# Fitting a two-helix minibinder to a bacterial mobile domain

A histidine set among prolines and leucines marks the middle of this binding site, with charged residues toward its edges. The target is a bacterial PEP-utilising enzyme mobile domain-containing protein, and the binder is a 66-residue minibinder that meets it with two helices.

Target sequence: MSAGNSTTVYSGVAAAPGRASGKAHVIRNVEDIMAVPIGAILVIRILHPHLAPLLPRVAGLVVEEGAILQHATTLARECGIPAAVGIRDARILIQDGELLEVDGYTGKVIAKHVD

Starting binder: PSIWERMEEEGAELYREWVEALHEYLEAIKRGAPRKKIRRARRRLRRVLEKLWKIMERYEEIALSQ

Folding the sequences together gives this model.
């Protein structure tokens, strides 16, 4: 990363309306599930229905897979959690703690990188 | 039944345990429970989540391989 602020825009599919900002929390294992901070933007591969208990704690969702949507997007919409899906490799491209802005109306996710 | 319905059925009891364990753990932290009680609640939560994680991984692999 170069010195100063830089911004990356990821384009996905709008899955649940709303706009949210928060620090990225990437889920790779069970410990990451146990450590979800209040107000985080959760970055996951698939929004499994069994992750629903986390939704009240998070401000927004960034999901790699866009094709497995029906159940999980219904949950996000009902909870009022903005979500963008279909952002391939999001868990590799986004670092824990990065400031994200999720636009659930357009499916765009803005990451602000801090050096 | 769909792949997601099968996953939900297979994990239904574990899902209930996950909700209960999460609540107990978060309440223990909020109340400032003794460290031993917090550690016990955290260990129970991890065990339940490890089992659920395996179910989720299996169905994820099936779904993405199609």
């Amino acid at each position: 990363m170069s010195a100063g602020n830089s911004t990356t825009v990821y384009s996905g599919v709008a899955a649940a309306p709303g706009r949210a900002s928060g620090k990225a929390h990437v889920i790779r294992n069970v410990e990451d599930i146990m450590a979800v901070p209040i107000g985080a933007i959760l970055v996951i591969r698939i929004l499994h229905p069994h992750l629903a208990p986390l939704l009240p704690r998070v401000a927004g969702l960034v999901v790699e897979e866009g094709a497995i949507l029906q159940h999980a997007t219904t949950l996000a919409r009902e909870c009022g959690i903005p979500a963008a899906v279909g952002i391939r490799d999001a868990r590799i491209l986004i670092q824990d703690g990065e400031l994200l802005e999720v636009d659930g109306y357009t499916g765009k996710v803005i990451a602000k990188h801090v050096d | 039944p769909s792949i997601w319905e099968r996953m939900e059925e297979e994990g239904a009891e574990l899902y209930r345990e996950w909700v209960e364990a999460l609540h107990e753990y978060l309440e223990a932290i909020k109340r400032g429970a003794p460290r031993k009680k917090i550690r016990r609640a955290r260990r129970r939560l991890r065990r339940v989540l490890e089992k659920l994680w395996k179910i989720m991984e299996r169905y994820e692999e099936i779904a993405l391989s199609q």

Every structure and outcome here is computed, not measured. Each mutant is built on and compared with the reference, the best design so far, beginning with the starting binder. Mutations always belong to the binder.

## 1. R42L

Problem: What does R42L, in helix 2, do?

Solution: The mutant scores far below the reference. R42 forms a salt bridge with target E31 and rests against target M34. Leucine cannot pair with that charge, a plausible cause, though the mutant's placement is too uncertain to inspect.

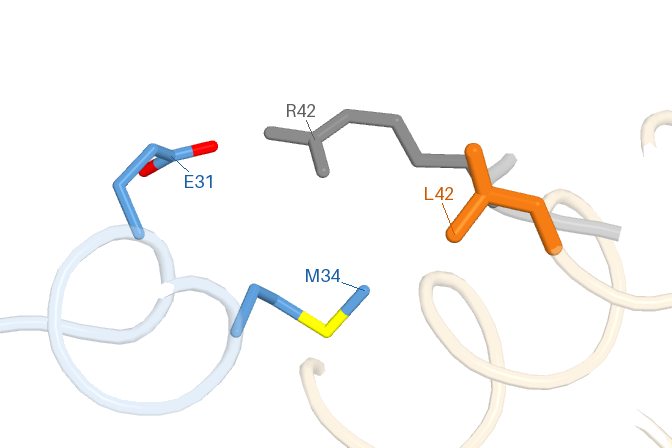
R42L beside target E31 and M34, with the old side chain gray, the new one orange and target residues blue. Each close-up shows one of several predicted models, with close polar atoms joined by dashes; the text goes by what most predictions agree on, which may be fewer bonds.

## 2. M56Q

Problem: How does M56Q, further along helix 2, fare?

Solution: Predicted binding is reduced. M56 lies against target H48 and L51, while glutamine keeps only H48. A polar amide probably suits the target's leucine less well than methionine does.

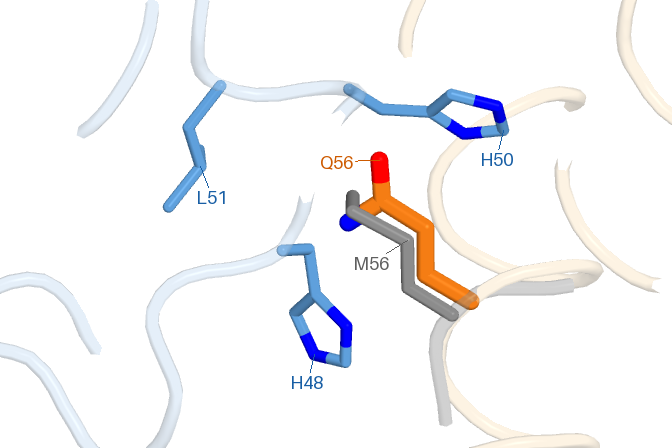
M56Q with target H48, H50 and L51.

## 3. L45P

Problem: What happens when L45P puts proline in helix 2?

Solution: Predicted binding is essentially unchanged, and the mutation is not kept. Both side chains touch target M34. Binder W18 and Y25 also reach M34 in the mutant, while contacts with target P49 and P53 are lost, so these shifts may cancel.

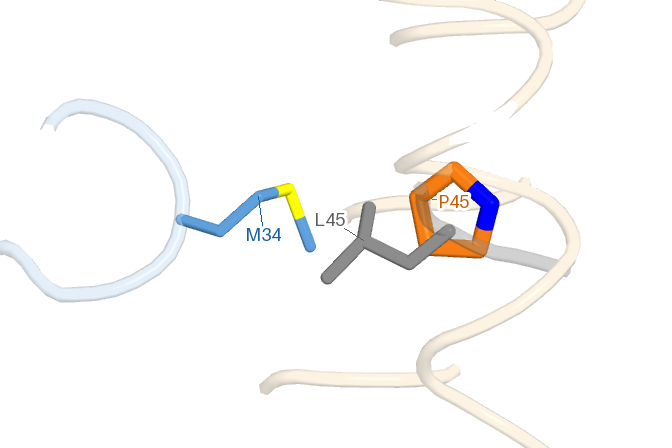
L45P next to target M34.

## 4. L26E

Problem: Where does L26E, in helix 1, leave the design?

Solution: It scores below the reference. Leucine's packing against target R57 gives way to a salt bridge. That charge pair may not repay the lost nonpolar contact.

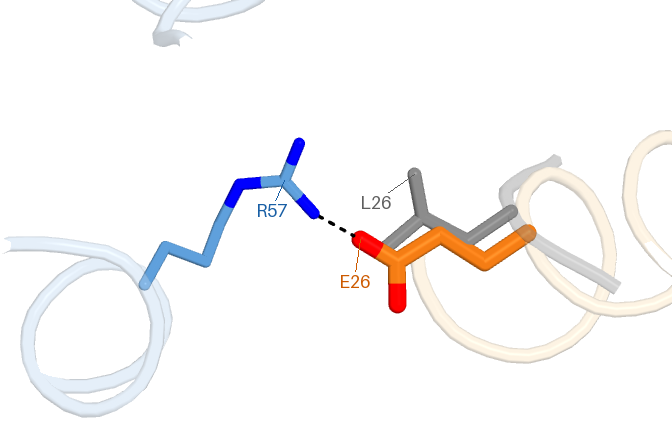
L26E alongside target R57.

## 5. E60W and E61K

Problem: What follows from E60W and E61K, near the end of helix 2?

Solution: Predicted binding is greatly reduced. Both glutamates form salt bridges with target R45, and E60 also touches target I46 and H48. No reliable bound arrangement emerges, but removing both acids and adding a positive charge probably disfavors R45.

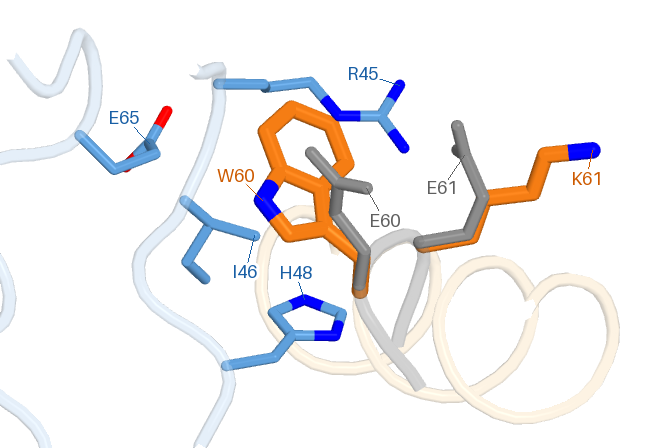
E60W and E61K with target R45, I46, H48 and E65.

## 6. R42F, L45K and E60Q

Problem: How do R42F, L45K and E60Q, all in helix 2, perform together?

Solution: They score far below the reference. The mutations remove charges that pair with target E31 and R45, and replace a leucine touching target M34 with lysine. The modelled complex is unreliable, and the effects cannot be separated.

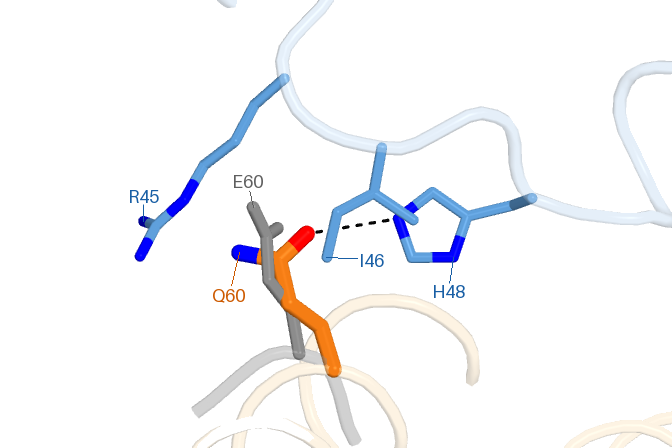
E60Q near target R45, I46 and H48.

## 7. E8M, W18F and K54P

Problem: What comes of E8M and W18F in helix 1, with K54P in helix 2?

Solution: Predicted binding is improved, making this mutant the reference. M8 keeps target P49 and trades a hydrogen bond to target H71 for packing on the central histidine, H50. F18 retains target P53 and L54 but loses I33 and tryptophan's hydrogen bond to the H50 backbone. Position 54 has no lasting target contact either way. Nonpolar cover for H50 may help, but no mutation is isolated.

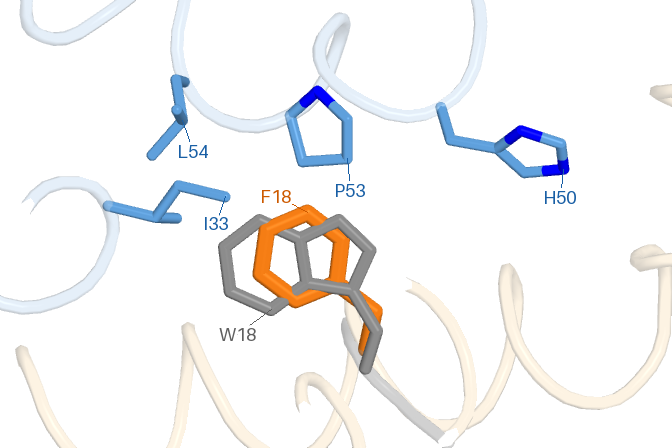
W18F among target I33, H50, P53 and L54.

## 8. L49F

Problem: What is the effect of L49F, midway along helix 2?

Solution: Predicted binding is sharply reduced. L49 nestles against target V30, I33 and M34. A rigid ring may be too bulky there, although the mutant cannot be placed reliably enough to tell.

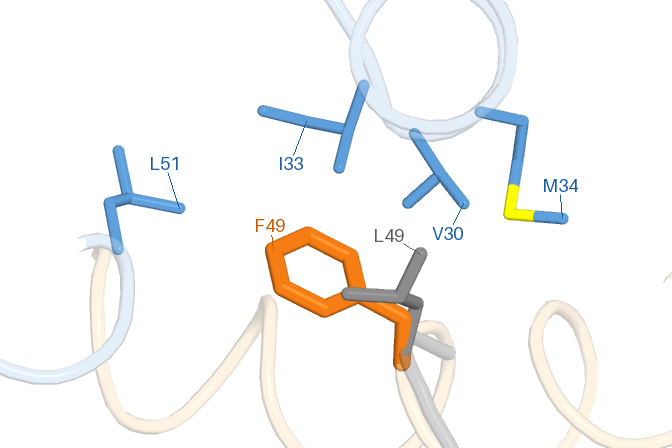
L49F with target V30, I33, M34 and L51.

## 9. L22Y

Problem: How does the design respond to L22Y in helix 1?

Solution: The mutant scores above the reference and replaces it. Leucine touches only target P53, whereas tyrosine also reaches L54 and R57. Its broad ring plausibly suits both the nonpolar patch and arginine's long side chain, outweighing contacts lost by binder F18 and V19.

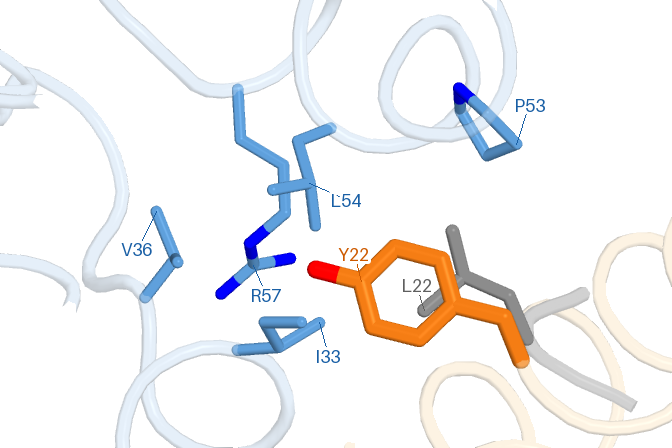
L22Y with target I33, V36, P53, L54 and R57.

## 10. M7E, Y22L and E50K

Problem: What do M7E and Y22L in helix 1 yield with E50K in helix 2?

Solution: This combination scores far below the reference. Position 7 loses target H48, P49 and H50, position 22 loses target L54 and R57, and binder K50 only grazes target V30, where glutamate packs. Undoing the favorable tyrosine probably explains part of the drop.

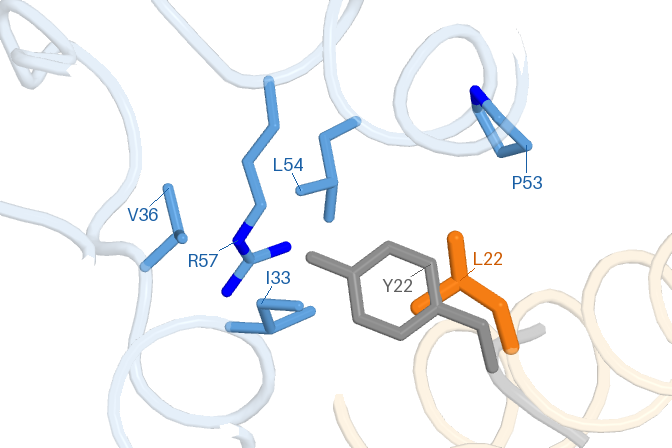
Y22L beside target I33, V36, P53, L54 and R57.

## 11. M8I, G11S and F18V

Problem: How does helix 1 take M8I, G11S and F18V?

Solution: Predicted binding is much reduced. S11 gains a hydrogen bond to target H50, but I8 loses that histidine and V18 loses target P53. Binder Y15 and Y22 also shed contacts. The shorter, beta-branched side chains may cover this surface poorly.

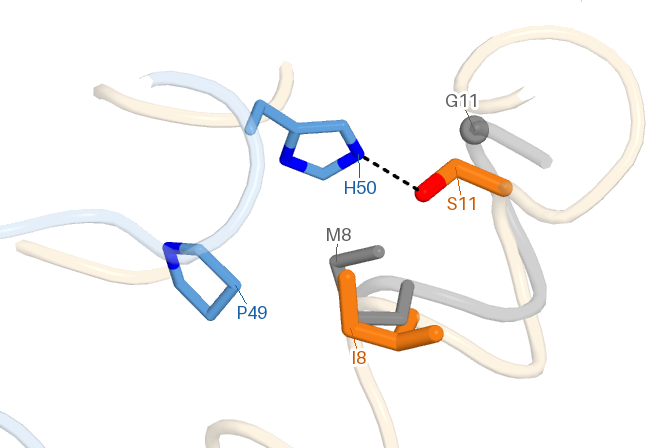
M8I and G11S by target P49 and H50.

## 12. Y22I, R42K and L45I

Problem: Where do Y22I, R42K and L45I, spanning both helices, rank?

Solution: Together they score far below the reference. I22 keeps only target P53. K42 and I45 still touch target M34, but position 42 loses its salt bridge to target E31, suggesting that arginine's reach matters along with its charge.

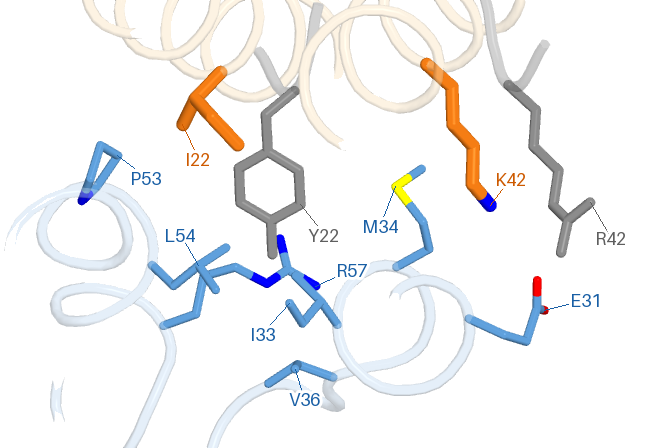
Y22I and R42K with target residues including E31, M34, P53 and R57.

## 13. W53Q and E60S

Problem: What results from W53Q and E60S in helix 2?

Solution: Predicted binding is heavily reduced. W53 spreads across target I27, R28, N29, V30 and I33, whereas glutamine merely brushes V30. S60 keeps a hydrogen bond to target H48 but loses the packing and the salt bridge to target R45. Either loss could contribute.

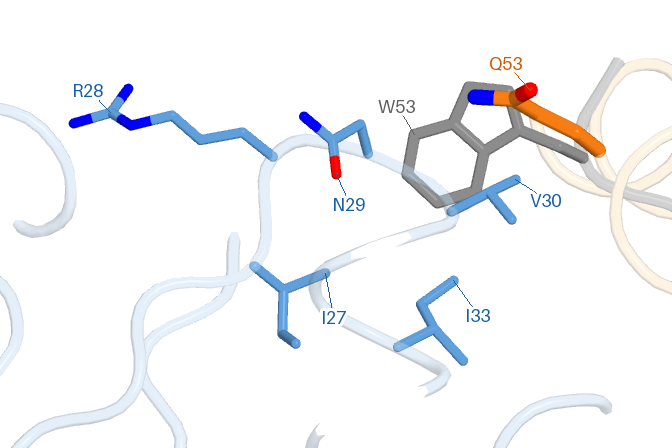
W53Q with target I27, R28, N29, V30 and I33.

## 14. L49Y and L64Y

Problem: How do two helix 2 tyrosines, L49Y and L64Y, fare?

Solution: The pair scores far below the reference and yields no trustworthy complex. In the reference, L64 touches target R45 and E65, and L49 meets target V30, I33 and M34. Given the L49F result, crowding at position 49 is a reasonable suspect.

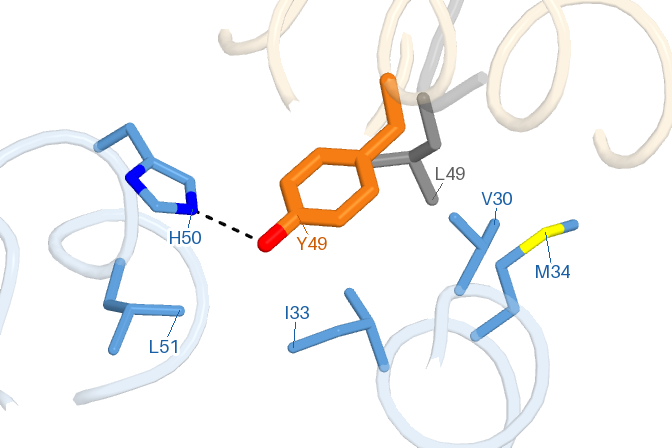
L49Y among target V30, I33, M34, H50 and L51.

## 15. M7A and G11S

Problem: What happens with M7A and G11S, a turn apart in helix 1?

Solution: Predicted binding is improved, and both mutations join the reference. Alanine gives up methionine's packing on target H48, P49 and H50, while serine hydrogen-bonds to H50, which glycine hardly reaches. That bond may outweigh the lost packing, but it also appears in mutant 11, so it guarantees no gain.

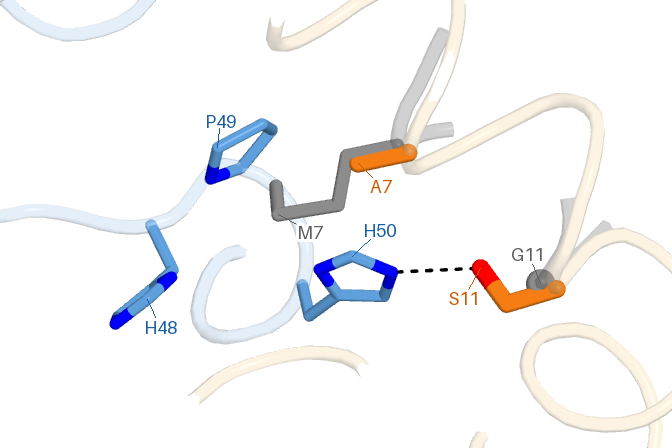
M7A and G11S near target H48, P49 and H50.

## 16. L52Q and M56T

Problem: What do L52Q and M56T do in helix 2?

Solution: The mutant scores far below the reference. Q52 still touches target H50, and T56 adds a hydrogen bond to it but loses target L51. Binder W53 and E60 lose contacts too. As with M56Q, this stretch seems to prefer nonpolar side chains.

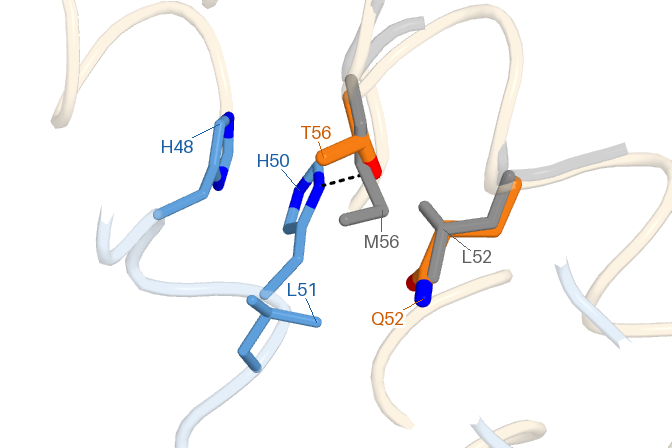
L52Q and M56T with target H48, H50 and L51.

## 17. L26Y, E60T and L64N

Problem: How does L26Y in helix 1 combine with E60T and L64N in helix 2?

Solution: Predicted binding is reduced. Y26 still meets target R57. T60 keeps the hydrogen bond to target H48 but cannot form a salt bridge with R45, and N64 only skims target R45 and E65. A looser fit around R45 may be responsible.

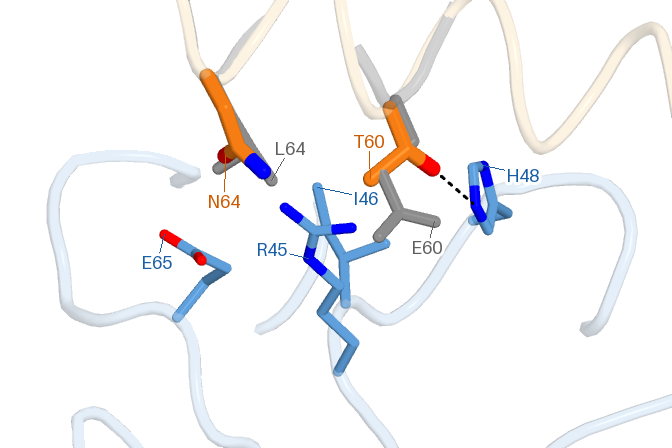
E60T and L64N beside target R45, I46, H48 and E65.

## 18. Y22M and L26D

Problem: What is the outcome of Y22M and L26D in helix 1?

Solution: They score below the reference. M22 keeps target L54 but loses P53 and R57, while D26 swaps packing on R57 for a salt bridge. As with L26E, an acid appears a poor substitute for packing here.

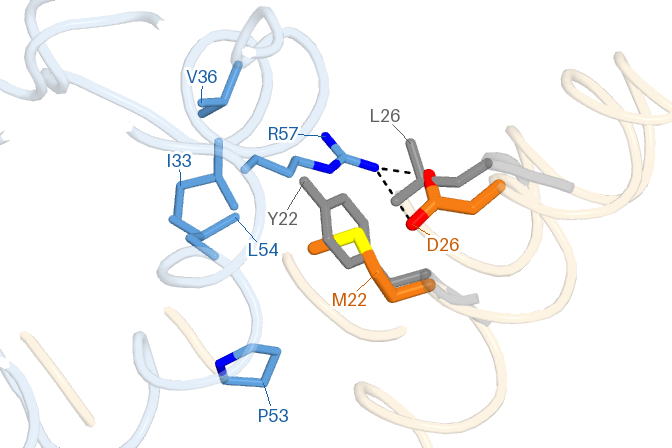
Y22M and L26D with target I33, V36, P53, L54 and R57.

## What this target wants

The best design is mutant 15, which carries M7A, E8M, G11S, W18F, L22Y and K54P. Its predicted binding is greatly improved over the start, and its interface is modelled with confidence.

Final binder: PSIWERAMEESAELYREFVEAYHEYLEAIKRGAPRKKIRRARRRLRRVLEKLWPIMERYEEIALSQ

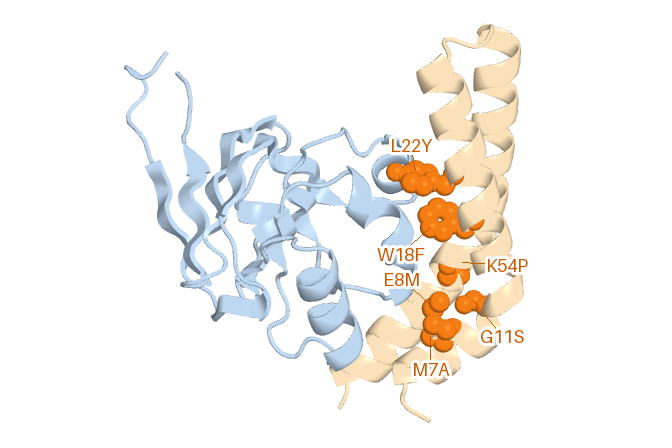
The final complex, with the target pale blue, the binder pale orange and side chains that differ from the start as orange spheres.

On helix 1, the predictions favor tyrosine at 22, spanning target P53, L54 and R57, with leucine at 26 against the same arginine. Binder M8 and S11 give target H50 packing and a hydrogen bond, and binder F18 covers target I33 and P53, though these three are supported only in combinations.

On helix 2, they favor a nonpolar middle: binder L49 and W53 against target V30 and I33, and binder L52 and M56 around target H50. Salt bridges flank it, from binder R42 and R46 to target E31, and from binder E60 to target R45.

The predictions disfavor aromatic rings at binder position 49, acids at 26, polar residues at 56, and mutants that give up R42 or E60. A new salt bridge or hydrogen bond is worth weighing against the packing lost with it.